User: The target is the tail assembly chaperone from Nocardia, possibly just one domain of it.

Target sequence: MAAKKVAKPVSRWEALKREAKKNYSAPDPYVFDGANPPVEITAPDTLERSLALASMLDSRGGIAIRDMEPMILALVGRDAFPVVWDAIRDEPVDVAMALIDDINRHFDAVPDAGADDLPGGESAS

Starting binder: DDDDFIYGFLYFLLSSRTLRIMEETAKKLREIAKRNIDNGINPGANRALYNELSDLIRKVERVRRLKKKYPTRERRRLVIRVIKRYLRRRRRR

Folding the sequences together gives this model.
């Protein structure tokens, strides 16, 4: 009897994630080449990273200097942080600032699929 | 003034994309809190959440406005000046 290939059932969790993310497209990652092999830094769009950044804003919209390490962790993500931190921790502060600026420029240049990729939707003027 | 300088520090450390996502997320959550209040669902907790999200939205909107008002080069210069002043004061102590 020939076995018929059966498509793997999508779990309820997978179906929920796909539906919740149907209009989300992650931007291209920033490639940090200060390590070998290079590491990818994803946009900080996940729940953990975006909430961490939001919680660091004080009442005036500033971030305390003592929070710079956890801010960088949230900005680059848990996977990239050890590599990135090792590259900048013994350099002048200007190096860390230049890296942050480069990462921010990368994500500001990438179209935002959920908001700006199609301004006004398919019926946009 | 020193308040604008602190907000300039925030500009340098967060991308415009990150600020916009934070604002959009807060607004969506605030709409849910508003709907729950109007429907009588946990109105005390949802009022507190609504107010906290409104505060966050206001902070982010101010930072985005300052980011448009001050070019990136000037924002970076301001942030570096604050950091160097802080480090100088620590060293003298």

All structures and binding outcomes here are computed predictions, with no measured affinities behind them.

The first step is Phe12His in the binder's N-terminal loop and Leu56Glu in helix 2. Phe12 grazes target Asn104, and Leu56 rests on target Ala54. What happens?

Reply: Predicted binding is about unchanged, so the parent sequence stays. His12 meets target Asp101 and hydrogen-bonds to Asn104 through its backbone, while Glu56 largely leaves Ala54. Gain and loss may cancel.

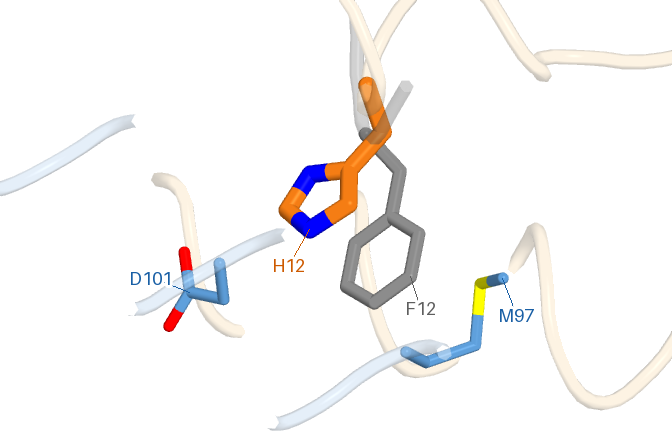
Phe12His near target Met97 and Asp101, with the old side chain gray, the new one orange and target residues blue. Each close-up shows one of several predicted models, with close polar atoms joined by dashes; only those that persist from model to model count as bonds in the text.

User: What about Arg17Ser in helix 1 with Val60Leu in helix 2? Arg17 forms a salt bridge with target Asp45, touches Pro27 and Phe107, and bonds to Asp108 through its backbone. Val60 skims target Leu57.

Reply: The pair is predicted to leave binding much the same and is not kept. Ser17 only brushes target Phe107 and Asp108, and Leu60 has no lasting contact. The contacts don't explain why losing the salt bridge costs so little.

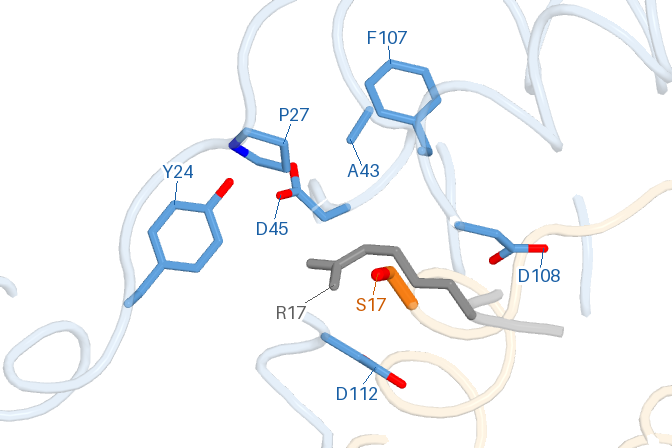
Arg17Ser among target Pro27, Asp45, Phe107 and Asp108.

User: Next come Arg17Lys, Arg20Leu, Met22Gln and Val63Glu. Arg17 bridges to target Asp45, Arg20 has no stable partner, Met22 lies against target Ala54 and Leu57, and Val63 against Gly61.

Reply: These are predicted to diminish binding and are dropped. No reliable pose emerges, so the cause is uncertain, though making the nonpolar contacts at binder positions 22 and 63 polar could contribute.

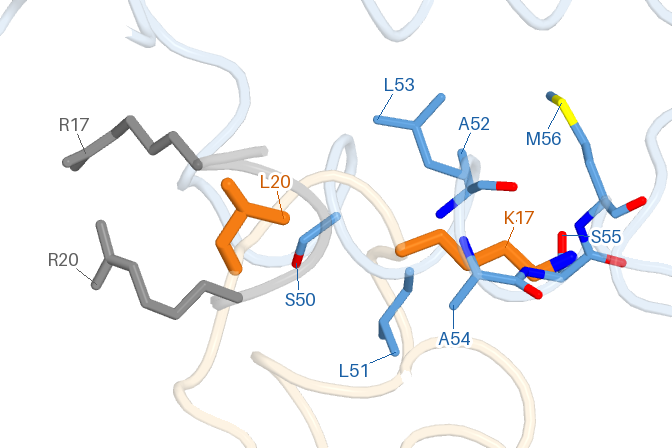
Arg17Lys and Arg20Leu, with the variant overlaid on the earlier pose and target Ser50 through Met56 drawn.

User: And Phe9Tyr in the loop, with Ile21Val and Ala26Leu in helix 1? Only Ile21 has a steady contact, with target Asp45.

Reply: This step is predicted to boost binding and becomes the parent sequence. Val21 keeps its contact, Tyr9 finds none, and Leu26 reaches target Ala54. That added nonpolar packing may help, but it isn't tested alone.

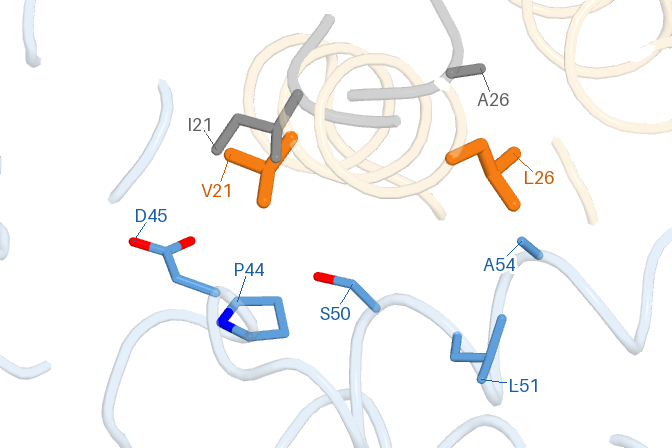
Ile21Val and Ala26Leu near target Asp45, Leu51 and Ala54.

User: Now Leu10Phe, Phe12Pro, Lys59His and Val63Ala. Leu10 touches target Ile63, Ile65 and Met68, while Phe12 has no firm contact. Lys59, in helix 2, lies along target Leu57 to Ser59, bonding to the Asp58 backbone, and Val63 meets Gly61.

Reply: Together they are predicted to boost binding, and all carry forward. The pose shifts: Phe10 sits against target Ile63, Met68 and Met71, His59 retains Leu57 and Ser59, and Pro12 and Ala63 lack steady partners. Binder Lys67 gains a salt bridge to target Asp108, while Arg17 loses its bond there. An aromatic ring plausibly suits the methionine-rich patch, and proline may stiffen the loop.

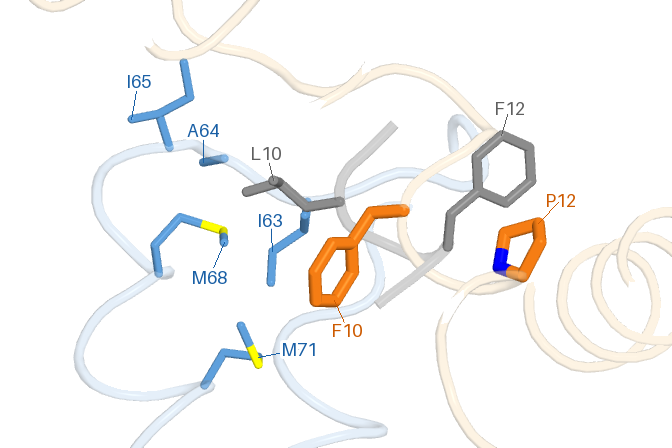
Leu10Phe and Phe12Pro beside target Ile63, Met68 and Met71.

User: What of Asp1Tyr, Phe5Leu and Ser15Phe, all in the loop? Asp1 is free, and Phe5 brushes target Arg60 and Gly62. Ser15 nestles against target Asn104, Phe107 and Asp108, with a backbone bond to Asn104.

Reply: They are predicted to diminish binding sharply and are discarded. Tyr1 and Leu5 hold nothing, and Phe15 only grazes Asn104. The ring is probably too bulky for the serine's niche.

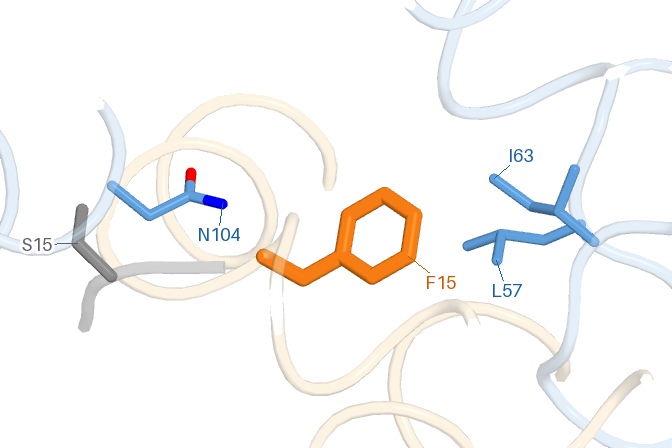
Ser15Phe with target Leu57, Ile63 and Asn104, the old binder overlaid on the new pose.

User: How do Leu14Asn and Arg17Ala fare? Leu14, in the loop, lightly touches target Leu75 and Asn104. Arg17 holds target Pro27 and Asp45.

Reply: The parent sequence stays, because the pair is predicted to diminish binding greatly. The model finds no dependable pose. A polar group near target Leu75 or the missing salt bridge could be responsible.

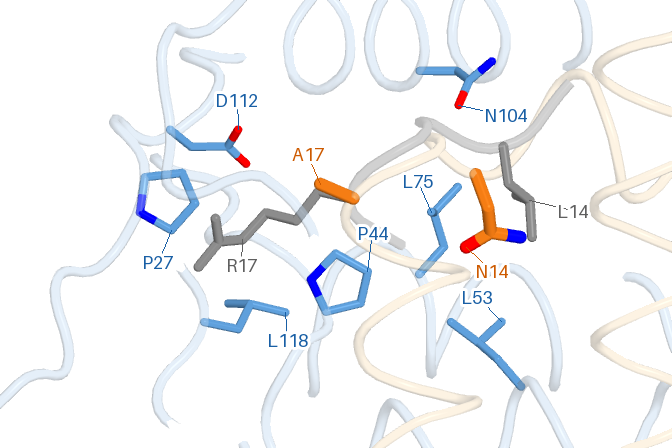
Leu14Asn and Arg17Ala with target Pro27, Leu53, Leu75 and Asn104.

User: Then Ile6Val in the loop and Lys28Phe in helix 1? Ile6 has no regular partner, and Lys28 skims target Pro119 and Gly120.

Reply: They are predicted to diminish binding, so neither is kept. Val6 brushes target Ala64 and Ile65, and Phe28 makes no stable contact. Such marginal changes don't explain the loss.

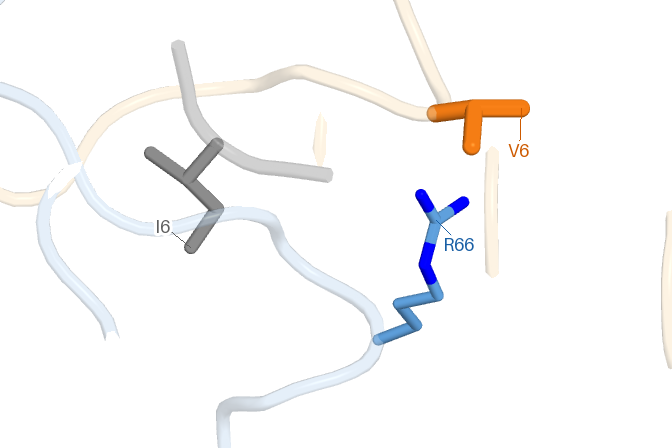
Ile6Val near target Arg66, the old binder overlaid on the new pose.

User: Consider Asp1Asn, Arg20Pro and Ile80Met. Asp1 is free, Arg20 pairs with target Asp112, and Ile80, in helix 3, rests on target Asp94 and Met97.

Reply: This set is predicted to diminish binding steeply and is rejected. Met80 adds target Val93, but Pro20 loses the salt bridge and binder Leu26 leaves target Ala54. Proline lacks a backbone NH and may distort helix 1.

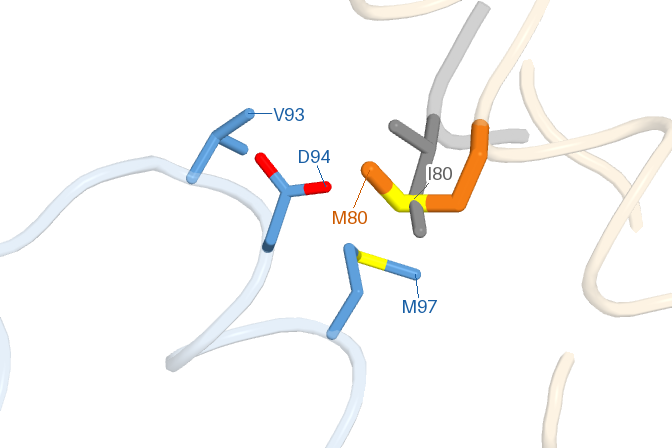
Ile80Met beside target Val93, Asp94 and Met97.

User: What about Phe5Tyr, Arg17Asn, Lys28Leu and Leu56Phe? Arg17 holds target Pro27 and Asp45, Phe5 grazes Arg60 and Gly62, Lys28 grazes Pro119 and Gly120, and Leu56 now has no steady partner.

Reply: They are predicted to diminish binding heavily and are left behind. Tyr5 hydrogen-bonds to target Asp58 and the Gly62 backbone, and Phe56 reaches Leu57 and Asp58, yet Asn17 loses the salt bridge. That bridge may matter more since the pose shifted.

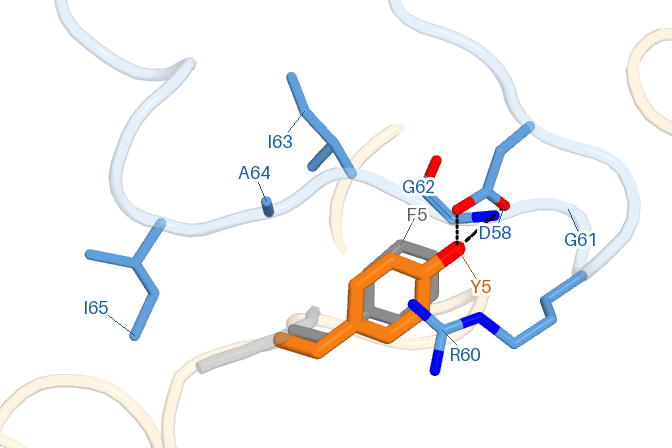
Phe5Tyr along target Asp58 and Arg60 through Ile65.

User: Next are Tyr7Leu, Phe10Tyr, Leu14Tyr and Arg17Val. Tyr7 brushes target Arg60, Phe10 sits on Ile63, Met68 and Met71, Leu14 skims Leu75 and Asn104, and Arg17 holds Pro27 and Asp45.

Reply: The combination is predicted to diminish binding and isn't adopted. In a shifted pose, Tyr14 settles against target Leu53, Leu57, Ile63 and Met71, but Tyr10 moves to Leu57, Gly61 and Gly62, and Val17 cannot pair with Asp45. The hydroxyl on Tyr10 may suit the methionine patch poorly.

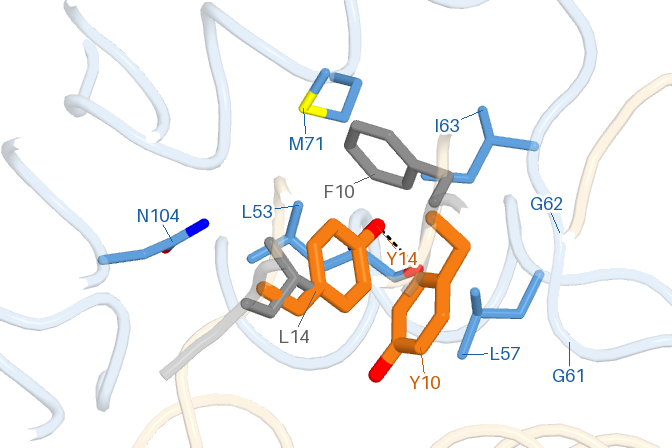
Phe10Tyr and Leu14Tyr among target Leu53, Leu57, Ile63 and Met71.

User: And Ser15Asp with Lys28Val? Ser15 fits against target Asn104, Phe107 and Asp108, and Lys28 just reaches Pro119 and Gly120.

Reply: Binding is predicted to hold about level, and the parent sequence stands. Asp15 keeps the serine's contacts, and Val28 has no lasting ones. The niche seems to accept a short side chain, even an acidic one.

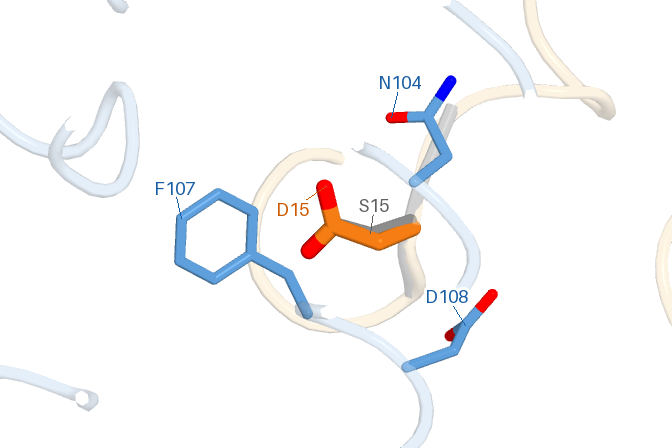
Ser15Asp against target Asn104, Phe107 and Asp108.

User: What do Leu14Phe and His59Arg do? Leu14 only grazes target Leu75 and Asn104, while His59 touches target Leu57 and Ser59.

Reply: They are predicted to boost binding and enter the parent sequence. Phe14 lies among target Leu53, Ile63, Met71 and Leu75, probably filling a hydrophobic hollow better than leucine. Arg59 adds target Asp58 and a hydrogen bond to the Leu57 backbone. Either could drive the gain.

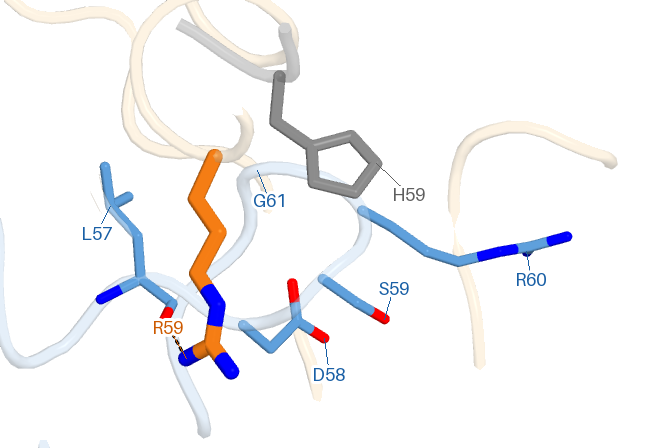
His59Arg beside target Leu57, Asp58 and Ser59.

User: Now Phe10Leu, Leu29Met and Arg59Asn. Phe10 spans target Ile63 to Ile65, Met68 and Met71. Leu29, in helix 1, brushes target Leu51, and Arg59 runs along Leu57 to Ser59.

Reply: This step is predicted to diminish binding and is set aside. Met29 rests on target Leu51, but Leu10 loses Ala64 and Met71, and Asn59 loses Ser59. The shorter side chains probably cover too little surface.

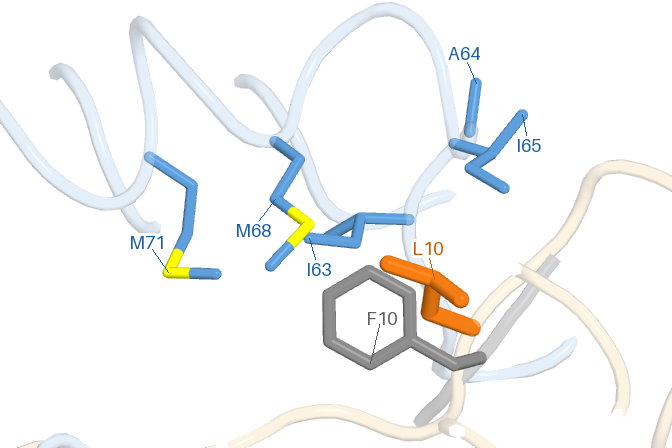
Phe10Leu with target Ile63, Ala64, Ile65, Met68 and Met71.

User: How about Arg17Met with Val82Ala? Arg17 holds target Pro27 and Asp45, and Val82, in helix 3, skims target Ile65.

Reply: The pair is predicted to diminish binding substantially and is dropped. Ala82 still skims Ile65, while Met17 turns to target Ala43 and Phe107. Methionine offers length without charge, again suggesting that this pose depends on the salt bridge.

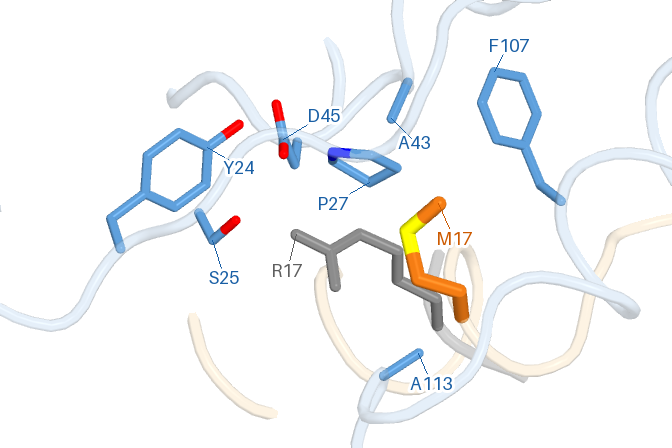
Arg17Met among target Pro27, Ala43, Asp45 and Phe107.

User: Then Tyr11Phe, Thr18Tyr and Leu87Glu? Tyr11, in the loop, covers target Arg60 to Gly62. Thr18, in helix 1, touches target Pro44, and Leu87, in helix 3, has no stable contact.

Reply: These are predicted to diminish binding severely, so none stays. Phe11 loosens, and Glu87 brushes target Val93. Tyr18 reaches target Leu53 and Leu75, while binder Phe10 loses Met68 and Ser15 loses Phe107. The large ring may crowd the loop out of place.

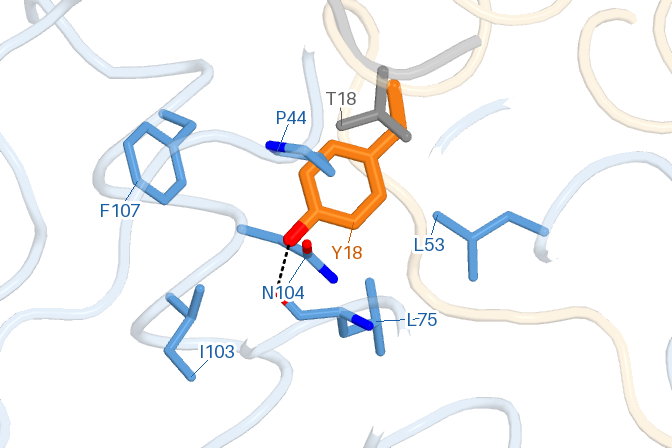
Thr18Tyr near target Pro44, Leu53 and Leu75.

User: What about Gly8Leu, Tyr9Val and Ser15Glu? Gly8 bonds backbone to backbone with target Ile65, Tyr9 lies on Asp58, Ile63 and Ala64, and Ser15 on Asn104, Phe107 and Asp108.

Reply: They are predicted to diminish binding by a wide margin and are rejected. The backbone bonds from binder positions 8 and 10 disappear, Val9 loses its contacts, and Glu15 sits near the like charge of target Asp108. Glycine may permit the backbone pairing, and since Asp15 is tolerated, glutamate's length may matter more than charge alone.

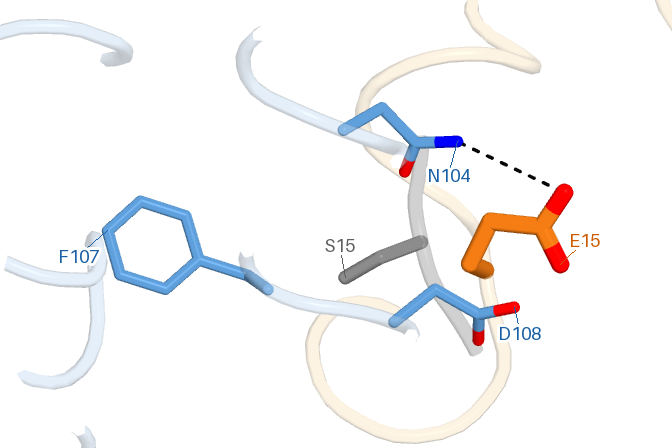
Ser15Glu beside target Asn104, Phe107 and Asp108.

User: And Ile6Pro with Glu31Lys? Ile6 now touches target Arg60, and Glu31, in helix 1, has no steady partner.

Reply: The two are predicted to boost binding and are carried forward. Pro6 keeps the same contact and Lys31 makes none, while binder Thr25 and Leu29 settle onto target Leu51. Proline may preorganize the loop, but the contacts give no clear cause.

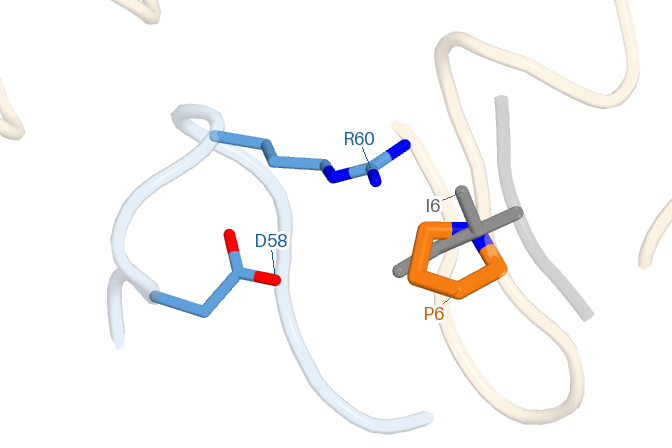
Ile6Pro near target Asp58 and Arg60.

User: What follows from Leu13Gly, Val82Asn and Lys84Arg? Leu13 touches target Ile100 and bonds to Asn104 through its backbone. Val82 skims target Ile65, and Lys84, in helix 3, touches Val93 and pairs with Asp94.

Reply: This step is predicted to boost binding and gives the new parent sequence. Gly13 keeps the backbone bond, Asn82 still skims Ile65, and Arg84 keeps the salt bridge. Binder Pro12 gains target Met71 and a backbone bond to Asn104, and Phe14 regains Leu75. Glycine may let its neighbors seat more closely.

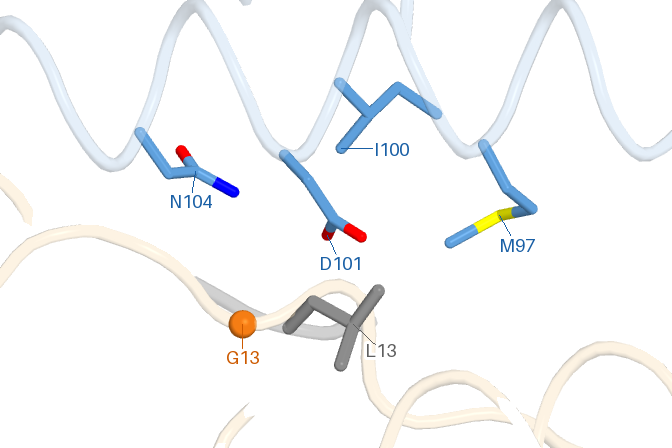
Leu13Gly with target Met97, Ile100, Asp101 and Asn104.

User: Which design is best overall, and what does this target want?

Reply: The best, predicted to bind far better than the start and with a confidently modelled interface, is: DDDDFPYGYFYPGFSSRTLRVMEETLKKLRKIAKRNIDNGINPGANRALYNELSDLIRRVERARRLKKKYPTRERRRLVIRNIRRYLRRRRRR

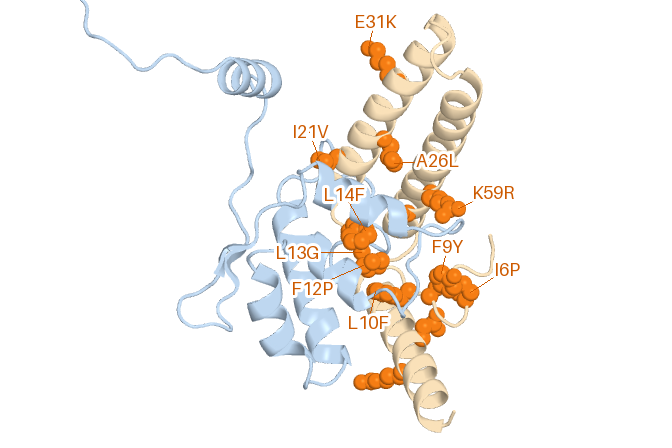
The final complex, with the target pale blue, the binder pale orange and side chains that differ from the start as orange spheres.

Most substitutions come in groups, so individual roles are inferred. The predictions favor a binder loop that places Phe10 and Phe14 on the hydrophobic surface of target Leu53, Ile63, Met68, Met71 and Leu75. Binder Gly8 and Phe10 pair with the backbone of target Ile65 and Ile63, Tyr9 covers Ala64, and Pro12 and Gly13 bond to Asn104. Binder position 15 suits a short side chain.

Around this core, the predictions favor positive charges facing the target's acids: binder Arg17 with Asp45, Lys67 with Asp108, Arg75 and Arg76 with Asp101, and Arg84 with Asp94. Binder Arg59 follows target Leu57 to Ser59, while nonpolar Met22 covers target Leu53 and Ala54, and Ile80 and Ile83 cover Met97.

The predictions argue against bulk at binder positions 8, 15 and 18, polar groups at 10 and 14, and proline within helix 1. They also disfavor replacing Arg17 in the later pose, although serine is tolerated there early on. Extra contacts elsewhere seem not to compensate when these anchors are disturbed.